User: The target is the phage tail tube protein GTA-gp10 from Kordiimonas sediminis, and the binder is an antibody Fv.

Target: MAIPLLGEKTLPWSDGALTLRLSIGTMMELEDHMNMGLMTALQTRFADMTIRDLVMLLLAMTGRDFRDPQLIRNVAAELPRNDIAQTMLAVAECLQANLAPQLTPLTQGDDSAAQP

Starting Fv: VH: QVQLTESGPGLVAPSQSLSITCTVSGFSLTSYAVHWVRQPPGKGLEWLVVINRSGNAAYNSALKSRLSISKDNSKSQVFLKMNSLQTDDTAMYYCARLIPDSYWGQGTTLTVSS VL: DIELTQSPATLSVTPGDSVSLSCRASQSVFMFLHWYQQKSHESPRLLIKYAAFLESGIPSRFSGSGSGTDFTLSINSVETEDFGMYFCQQQSSLPLTFGGGTKLEIK

Structure prediction before any mutation:
Amino acid sequence: MAIPLLGEKTLPWSDGALTLRLSIGTMMELEDHMNMGLMTALQTRFADMTIRDLVMLLLAMTGRDFRDPQLIRNVAAELPRNDIAQTMLAVAECLQANLAPQLTPLTQGDDSAAQP
Amino acid sequence: QVQLTESGPGLVAPSQSLSITCTVSGFSLTSYAVHWVRQPPGKGLEWLVVINRSGNAAYNSALKSRLSISKDNSKSQVFLKMNSLQTDDTAMYYCARLIPDSYWGQGTTLTVSS
Amino acid sequence: DIELTQSPATLSVTPGDSVSLSCRASQSVFMFLHWYQQKSHESPRLLIKYAAFLESGIPSRFSGSGSGTDFTLSINSVETEDFGMYFCQQQSSLPLTFGGGTKLEIK
């Protein structure tokens, strides 16, 4: 198995695996959809995350259209046949790697720490 | 195997400066952030500073005027400096890699005493 | 800064008892809450990551629950090696913060 890129997570899924990523473009699409910033969503909407939110994030992180009703139905149907707890963990790890920039191995952190 | 090891002076007089080194192995400093955390004897843990993979740092605001952090990626070393030491800076000092997994060094004790 | 408040400060128990330790965050940290055990003169040891996920090598008598602001570490049937300090830590935002700890001690 190839070594995953930093910030990517591999999730066992059905007969194979999914690679979870969270690009800037995907973040913008999620923010537009939710009408709120992702950091705000972590503190509000995702504090009591629904199964629909989990499905939305999983679709977005796999590069699929999370607004497509057929894709939503397909993932929702597959979710009970997979380890939901493992899925939540992989999603949480992917969110942290991409939304905590000062702590992530993939992006440059907070510039406010620079000192002369 | 991921490993972090701190080395420092042990005993320092008040008003002096602390310099401690974290040597890492099993991962690259170009891929992971490293944190410093201290723990006074019998007390809780206090986060001090992080240096990310790009070399940018964020500091605990209460200590920012006295702290600086740097690293040498090719030597796998992270350097912490703290100025104007006082007796209440006496603590165990740890370096750690915390995201996404947690790896801690064994710590190095600093005693600030006359 | 996100403040983490642990309660109780001390738990005195007999081996075999089951206990729950509380950690409350001043604002939501989603699932980015971790639990550490620390014995005297040792480095912190990760027990539970992301609120509920048991770290490899940690006995199954440990479990975690919660999301957002209210988190619980549970130990079913405490063993003698479990006595020590327990800290929660958030990794949602900088500065990283730790709870003040709960001391688990033998009665």

Where is the site?

Model: Mainly on helices around target Leu42, Leu89 and Gln96, plus neighbouring loops. All structures and outcomes here are computed, not measured. Numbering is sequential along each chain; residues marked heavy or light are the antibody's, and the rest are the target's.

User: What does heavy Ile99→Tyr / light Gln27→Glu do?

Model: Heavy Ile99, in CDR-H3, rests against Gln96 and Leu103; light Gln27, in CDR-L1, grazes Gln43. The result is a large predicted loss. No reliable pose emerges, so the contacts cannot show which swap is responsible.

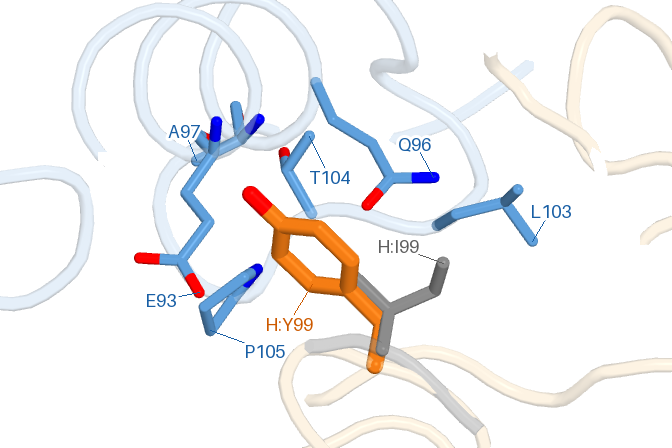
Heavy Ile99→Tyr with target Gln96 and Leu103, the old side chain gray, the new orange and the target blue. Only one of the repeated predictions is pictured each time, with dashes for its possible hydrogen bonds; the discussion ignores those that don't recur across predictions.

User: And heavy Tyr59→Arg / light Ser28→Asp / light Tyr50→His?

Model: Heavy Tyr59 has no lasting contact. Light Ser28 hydrogen-bonds to Leu42's backbone and touches Gln43. Light Tyr50, in CDR-L2, lies against Leu89, Glu93 and Gln96, hydrogen-bonding to the last. A large predicted loss follows, with no dependable pose. Histidine, smaller and more polar, may cover Leu89 poorly.

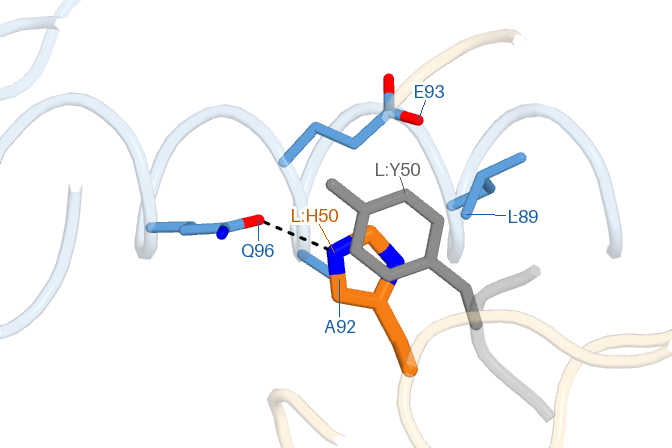
Light Tyr50→His with target Leu89, Glu93 and Gln96.

User: What about heavy Ala57→Val / heavy Pro100→Gly?

Model: Heavy Ala57 makes no steady contact, and heavy Pro100 skims Lys9. This is a predicted gain and becomes the parent sequence. Heavy Val57 stays clear, heavy Gly100 brushes Gln96, and light Gln91 adds a hydrogen bond to Gln96. Glycine's flexibility may let CDR-H3 settle, though neither swap is tested alone.

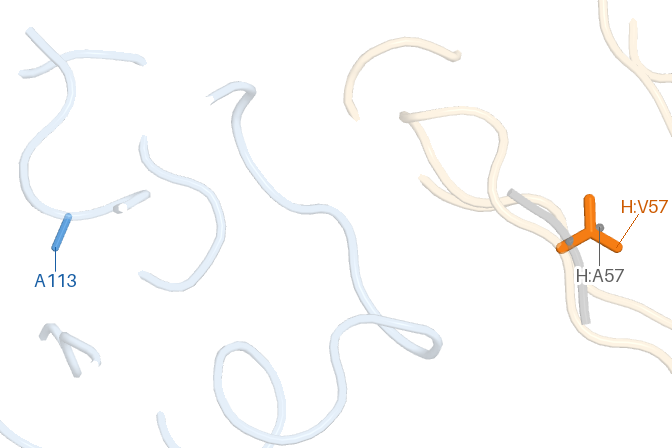
Heavy Ala57→Val with target Ala113.

User: How does heavy Asn56→Asp / light Met31→Ile / light Ser92→Gly fare?

Model: Heavy Asn56 has no regular partner, light Met31 touches Ala92, and light Ser92 grazes Leu103. The step brings a predicted loss. The light replacements keep those contacts, but the pose moves and light Phe30 leaves Leu95. Heavy Asp56 lands near Asp110, so charge repulsion may contribute.

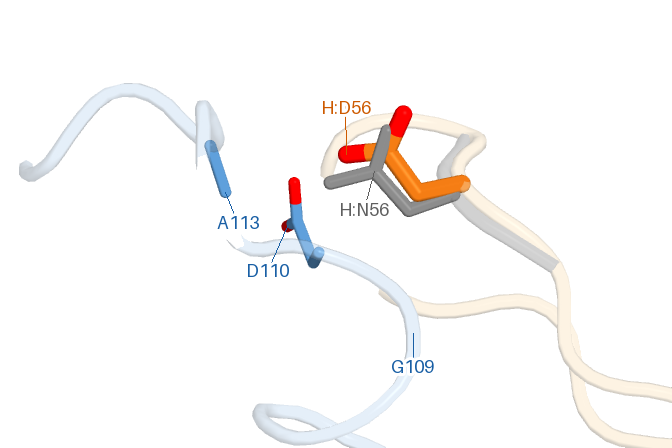
Heavy Asn56→Asp with target Gly109, Asp110 and Ala113.

User: And heavy Arg53→Asp / light Ser28→Gly / light Tyr50→Ser?

Model: In this parent sequence, heavy Arg53 leans on Leu6, light Ser28 touches Gln43 and hydrogen-bonds to its backbone, and light Tyr50 spans Leu89, Glu93 and Gln96. Together the swaps give a predicted loss. In a shifted pose, heavy Asp53 keeps Leu6, but light Gly28 and light Ser50 only skim Gln43 and Leu89, respectively. The smaller residues probably give up too much contact.

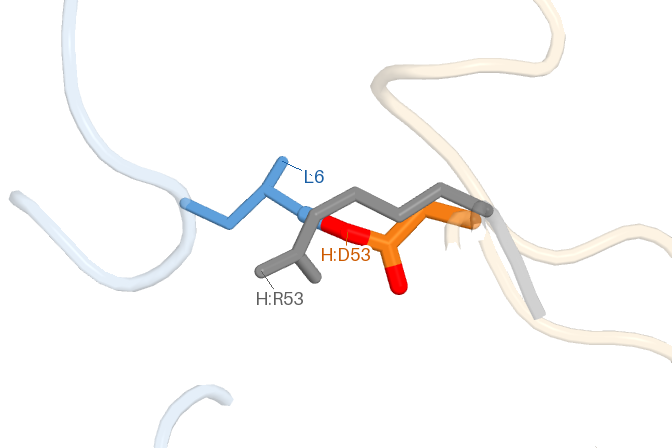
Heavy Arg53→Asp with target Leu6.

User: What happens with heavy Arg53→Leu / light Phe30→Tyr / light Phe32→Leu?

Model: Heavy Arg53 meets Leu6, light Phe30 nestles among Leu42, Phe46, Met49 and Leu95, and light Phe32 lies on Gln96. The predicted loss is large, and no convincing pose forms. Tyrosine's hydroxyl may be costly to bury in that oily pocket, while leucine lacks a flat face for Gln96.

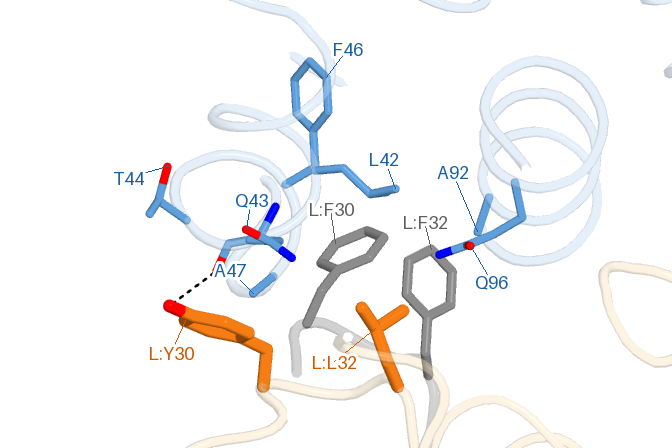
Light Phe30→Tyr / light Phe32→Leu with target Leu42, Phe46 and Gln96.

User: And heavy Tyr32→Arg / light Tyr50→Lys / light Phe53→Ala?

Model: Heavy Tyr32 has no steady partner. Light Tyr50 and light Phe53 share Leu89, the latter also covering Ala85. The outcome is a large predicted loss, with the pose unresolved. Removing both rings plausibly uncovers this hydrophobic stretch of helix.

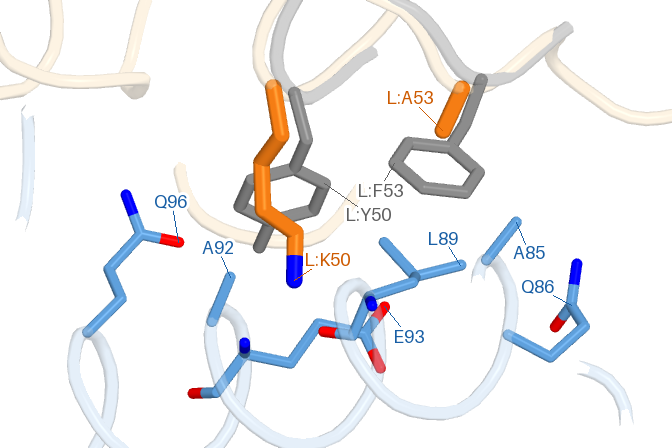
Light Tyr50→Lys / light Phe53→Ala with target Ala85, Leu89 and Glu93.

User: What of heavy Val57→Met / light Tyr50→Trp?

Model: Heavy Val57 holds no contact, while light Tyr50 sits against Leu89, Glu93 and Gln96. This pair produces a large predicted loss and no trustworthy pose. Tryptophan's double ring may be too bulky here, though the methionine cannot be excluded.

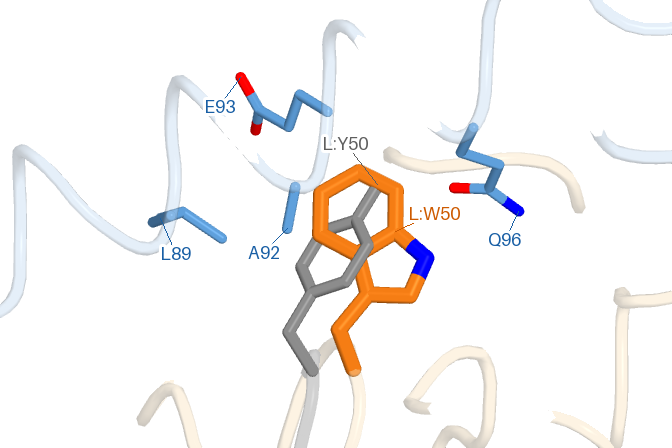
Light Tyr50→Trp with target Leu89, Glu93 and Gln96.

User: How about heavy Val50→Gln / light Gln91→Asp / light Ser92→Met?

Model: Heavy Val50 lacks steady contact. In CDR-L3, light Gln91 hydrogen-bonds to Gln96 through backbone and side chain, and light Ser92 brushes Leu103. A predicted gain makes this the parent sequence. Heavy Gln50 reaches Gln102, light Asp91 keeps both bonds, and light Met92 settles on Leu42 and Gln43. As the pose shifts, the backbones of heavy Gly100 and light Ser28 bond to Gln96 and Gln43, respectively. Methionine's long nonpolar chain likely helps, but credit is shared.

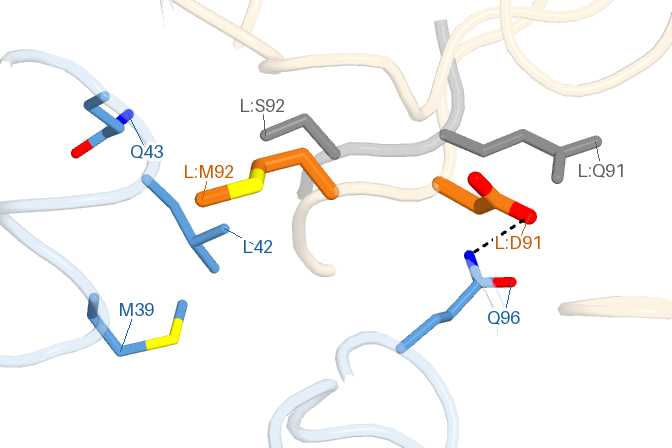
Light Gln91→Asp / light Ser92→Met with target Leu42, Gln43 and Gln96.

User: And heavy Thr30→Leu / heavy Ser31→Trp / light Asp91→Gln?

Model: Heavy Thr30 has no lasting contact, heavy Ser31 grazes Leu6, and light Asp91 bonds to Gln96. They add up to a predicted loss. The pose moves, yet heavy Trp31 rests on Leu6, light Gln91 keeps the bonds, and heavy Leu30 stays clear. The contacts don't explain it.

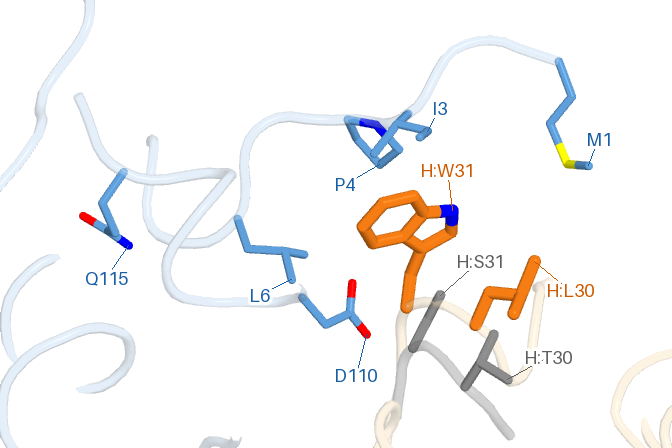
Heavy Thr30→Leu / heavy Ser31→Trp with target Pro4, Leu6 and Asp110.

User: What comes of heavy Ser31→Asn / light Ser28→Val / light Ser93→Arg?

Model: Heavy Ser31 skims Leu6, light Ser28 touches and hydrogen-bonds to Gln43, and light Ser93 has no steady partner. The step yields a predicted gain and the new parent sequence. The pose adjusts, with heavy Asn31 and heavy Tyr32 against Leu6. Light Val28 loses serine's side-chain bond but keeps its backbone bond and packing at Gln43. Light Arg93 lies along Met39 and hydrogen-bonds to Gln43, probably aided by its long stem and polar tip.

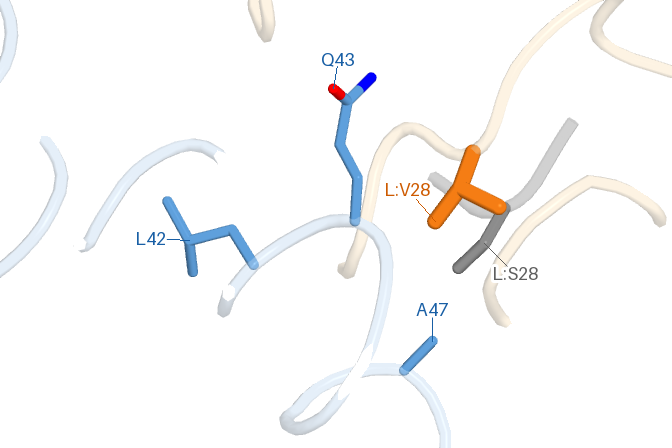
Light Ser28→Val with target Leu42, Gln43 and Ala47.

User: And heavy Tyr32→Leu / light Phe53→Leu / light Leu94→Pro?

Model: Heavy Tyr32 touches Leu6, light Phe53 covers Ala85 and Leu89, and light Leu94 meets Leu103. Here the predicted loss is large, leaving no credible pose. Leucine may cover less surface than the rings, and proline could distort CDR-L3.

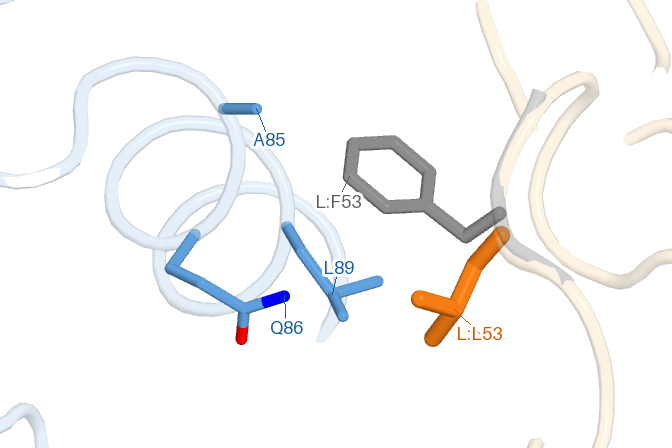
Light Phe53→Leu with target Ala85, Gln86 and Leu89.

User: What about heavy Gly100→Leu / light Asp91→Glu?

Model: Both original residues hydrogen-bond to Gln96. The swaps cause a large predicted loss, and the pose is uncertain. Leucine may crowd the backbone's approach, or glutamate's longer reach may misplace the charge.

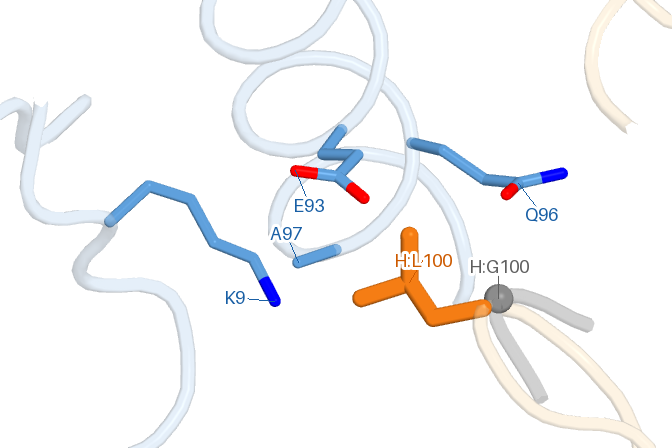
Heavy Gly100→Leu with target Glu93, Gln96 and Ala97.

User: And light Met92→Ile / light Leu94→Lys?

Model: Light Met92 spans Met39, Leu42 and Gln43; light Leu94 lies on Leu103. A large predicted loss results. The pose slides, light Ile92 retains only Gln43, light Lys94 merely brushes Ala100, Leu103 and Thr104, and light Met31 leaves Met88. Branched isoleucine seems to lack the reach, and charged lysine is a poor partner for leucine.

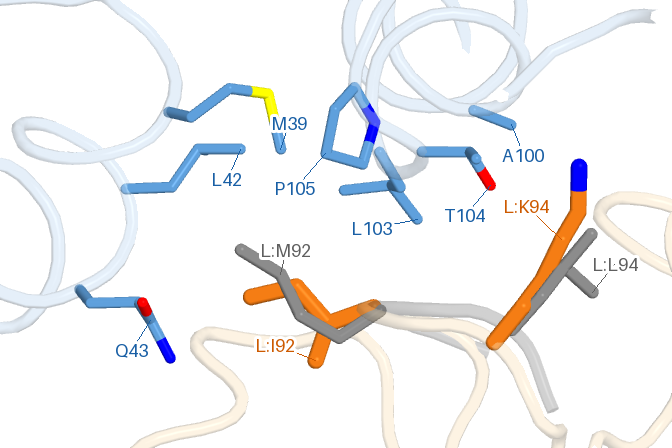
Light Met92→Ile / light Leu94→Lys with target Met39, Leu42 and Leu103.

User: How does heavy Ile99→Tyr / light Tyr50→Phe / light Arg93→Lys turn out?

Model: Heavy Ile99 touches Gln96, light Tyr50 covers Leu89 and Glu93 while bonding to Gln96, and light Arg93 engages Met39 and Gln43. The prediction is essentially unchanged, so the parent sequence stays. In a shifted pose, heavy Tyr99 adds Pro101 and Gln102, light Phe50 loses the hydrogen bond but adds Ala92, and light Lys93 keeps only its Gln43 bond. Heavy Tyr32 leaves Leu6, and light Asp91 loses its backbone bond. These changes may cancel, and the ring at light 50 seems to matter more than its hydroxyl.

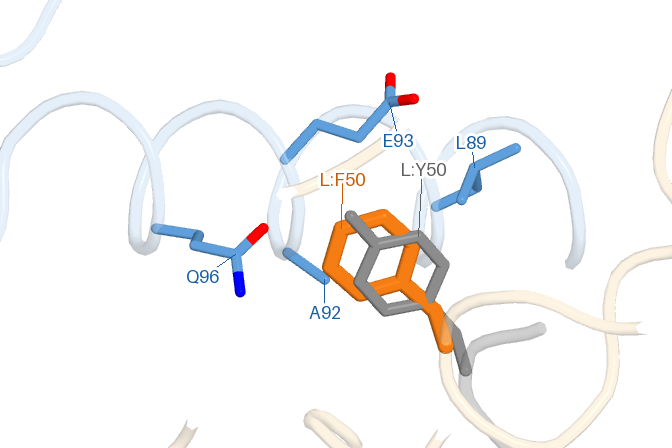
Light Tyr50→Phe with target Leu89, Ala92, Glu93 and Gln96.

User: And light Gln27→Leu / light Pro95→Ile?

Model: Light Gln27 grazes Gln43, and light Pro95 grazes Pro105. This gives a large predicted loss. Neither replacement holds a contact, heavy Gly100 loses its Gln96 bond, and light Arg93 leaves Met39. The proline may have been holding CDR-L3 in shape.

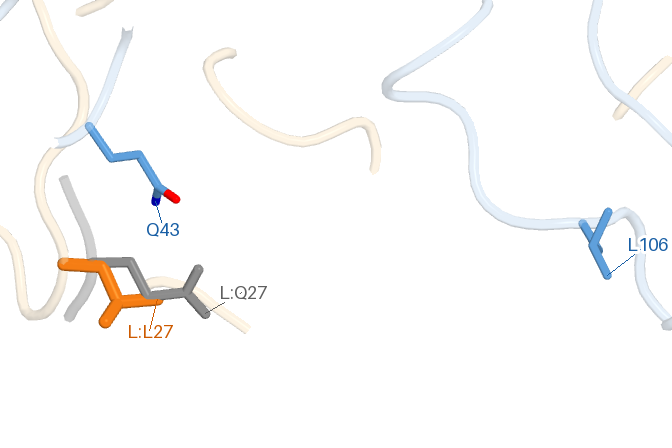
Light Gln27→Leu with target Gln43 and Leu106.

User: Which design is best overall?

Model: The one carrying heavy Ser31→Asn / Val50→Gln / Ala57→Val / Pro100→Gly and light Ser28→Val / Gln91→Asp / Ser92→Met / Ser93→Arg. It is a large predicted gain over the start, with a confidently modelled interface.

Its sequence: VH: QVQLTESGPGLVAPSQSLSITCTVSGFSLTNYAVHWVRQPPGKGLEWLVQINRSGNVAYNSALKSRLSISKDNSKSQVFLKMNSLQTDDTAMYYCARLIGDSYWGQGTTLTVSS VL: DIELTQSPATLSVTPGDSVSLSCRASQVVFMFLHWYQQKSHESPRLLIKYAAFLESGIPSRFSGSGSGTDFTLSINSVETEDFGMYFCQQDMRLPLTFGGGTKLEIK

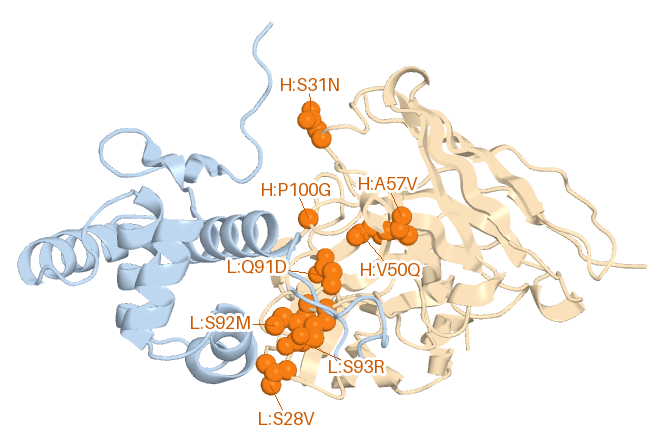
The whole final complex, target pale blue and antibody pale orange, with side chains that differ from the start as orange spheres.

User: So what does this target want?

Model: The predictions favor hydrophobic cover from the light chain: phenylalanine at light 30 among Leu42, Phe46, Met49 and Leu95, methionine at light 31 by Met88, six-membered aromatic rings at light 50 and 53 over Leu89, and leucine at light 94 against Leu103. Around Met39 and Gln43, they favor long, flexible side chains, with methionine at light 92 and arginine or lysine at light 93, plus valine at light 28. Gln96 takes hydrogen bonds from light Asp91 and the backbone of heavy Gly100, with light Phe32 alongside, while heavy Asn31, Tyr32 and Arg53 cover Leu6.

They argue against shrinking those rings, tryptophan at light 50, polar groups on the hydrophobic patches, bulk at heavy 100, an acid near Asp110, and replacing light Gln27 or light Pro95. Every step combines swaps, so each single-position preference remains an inference.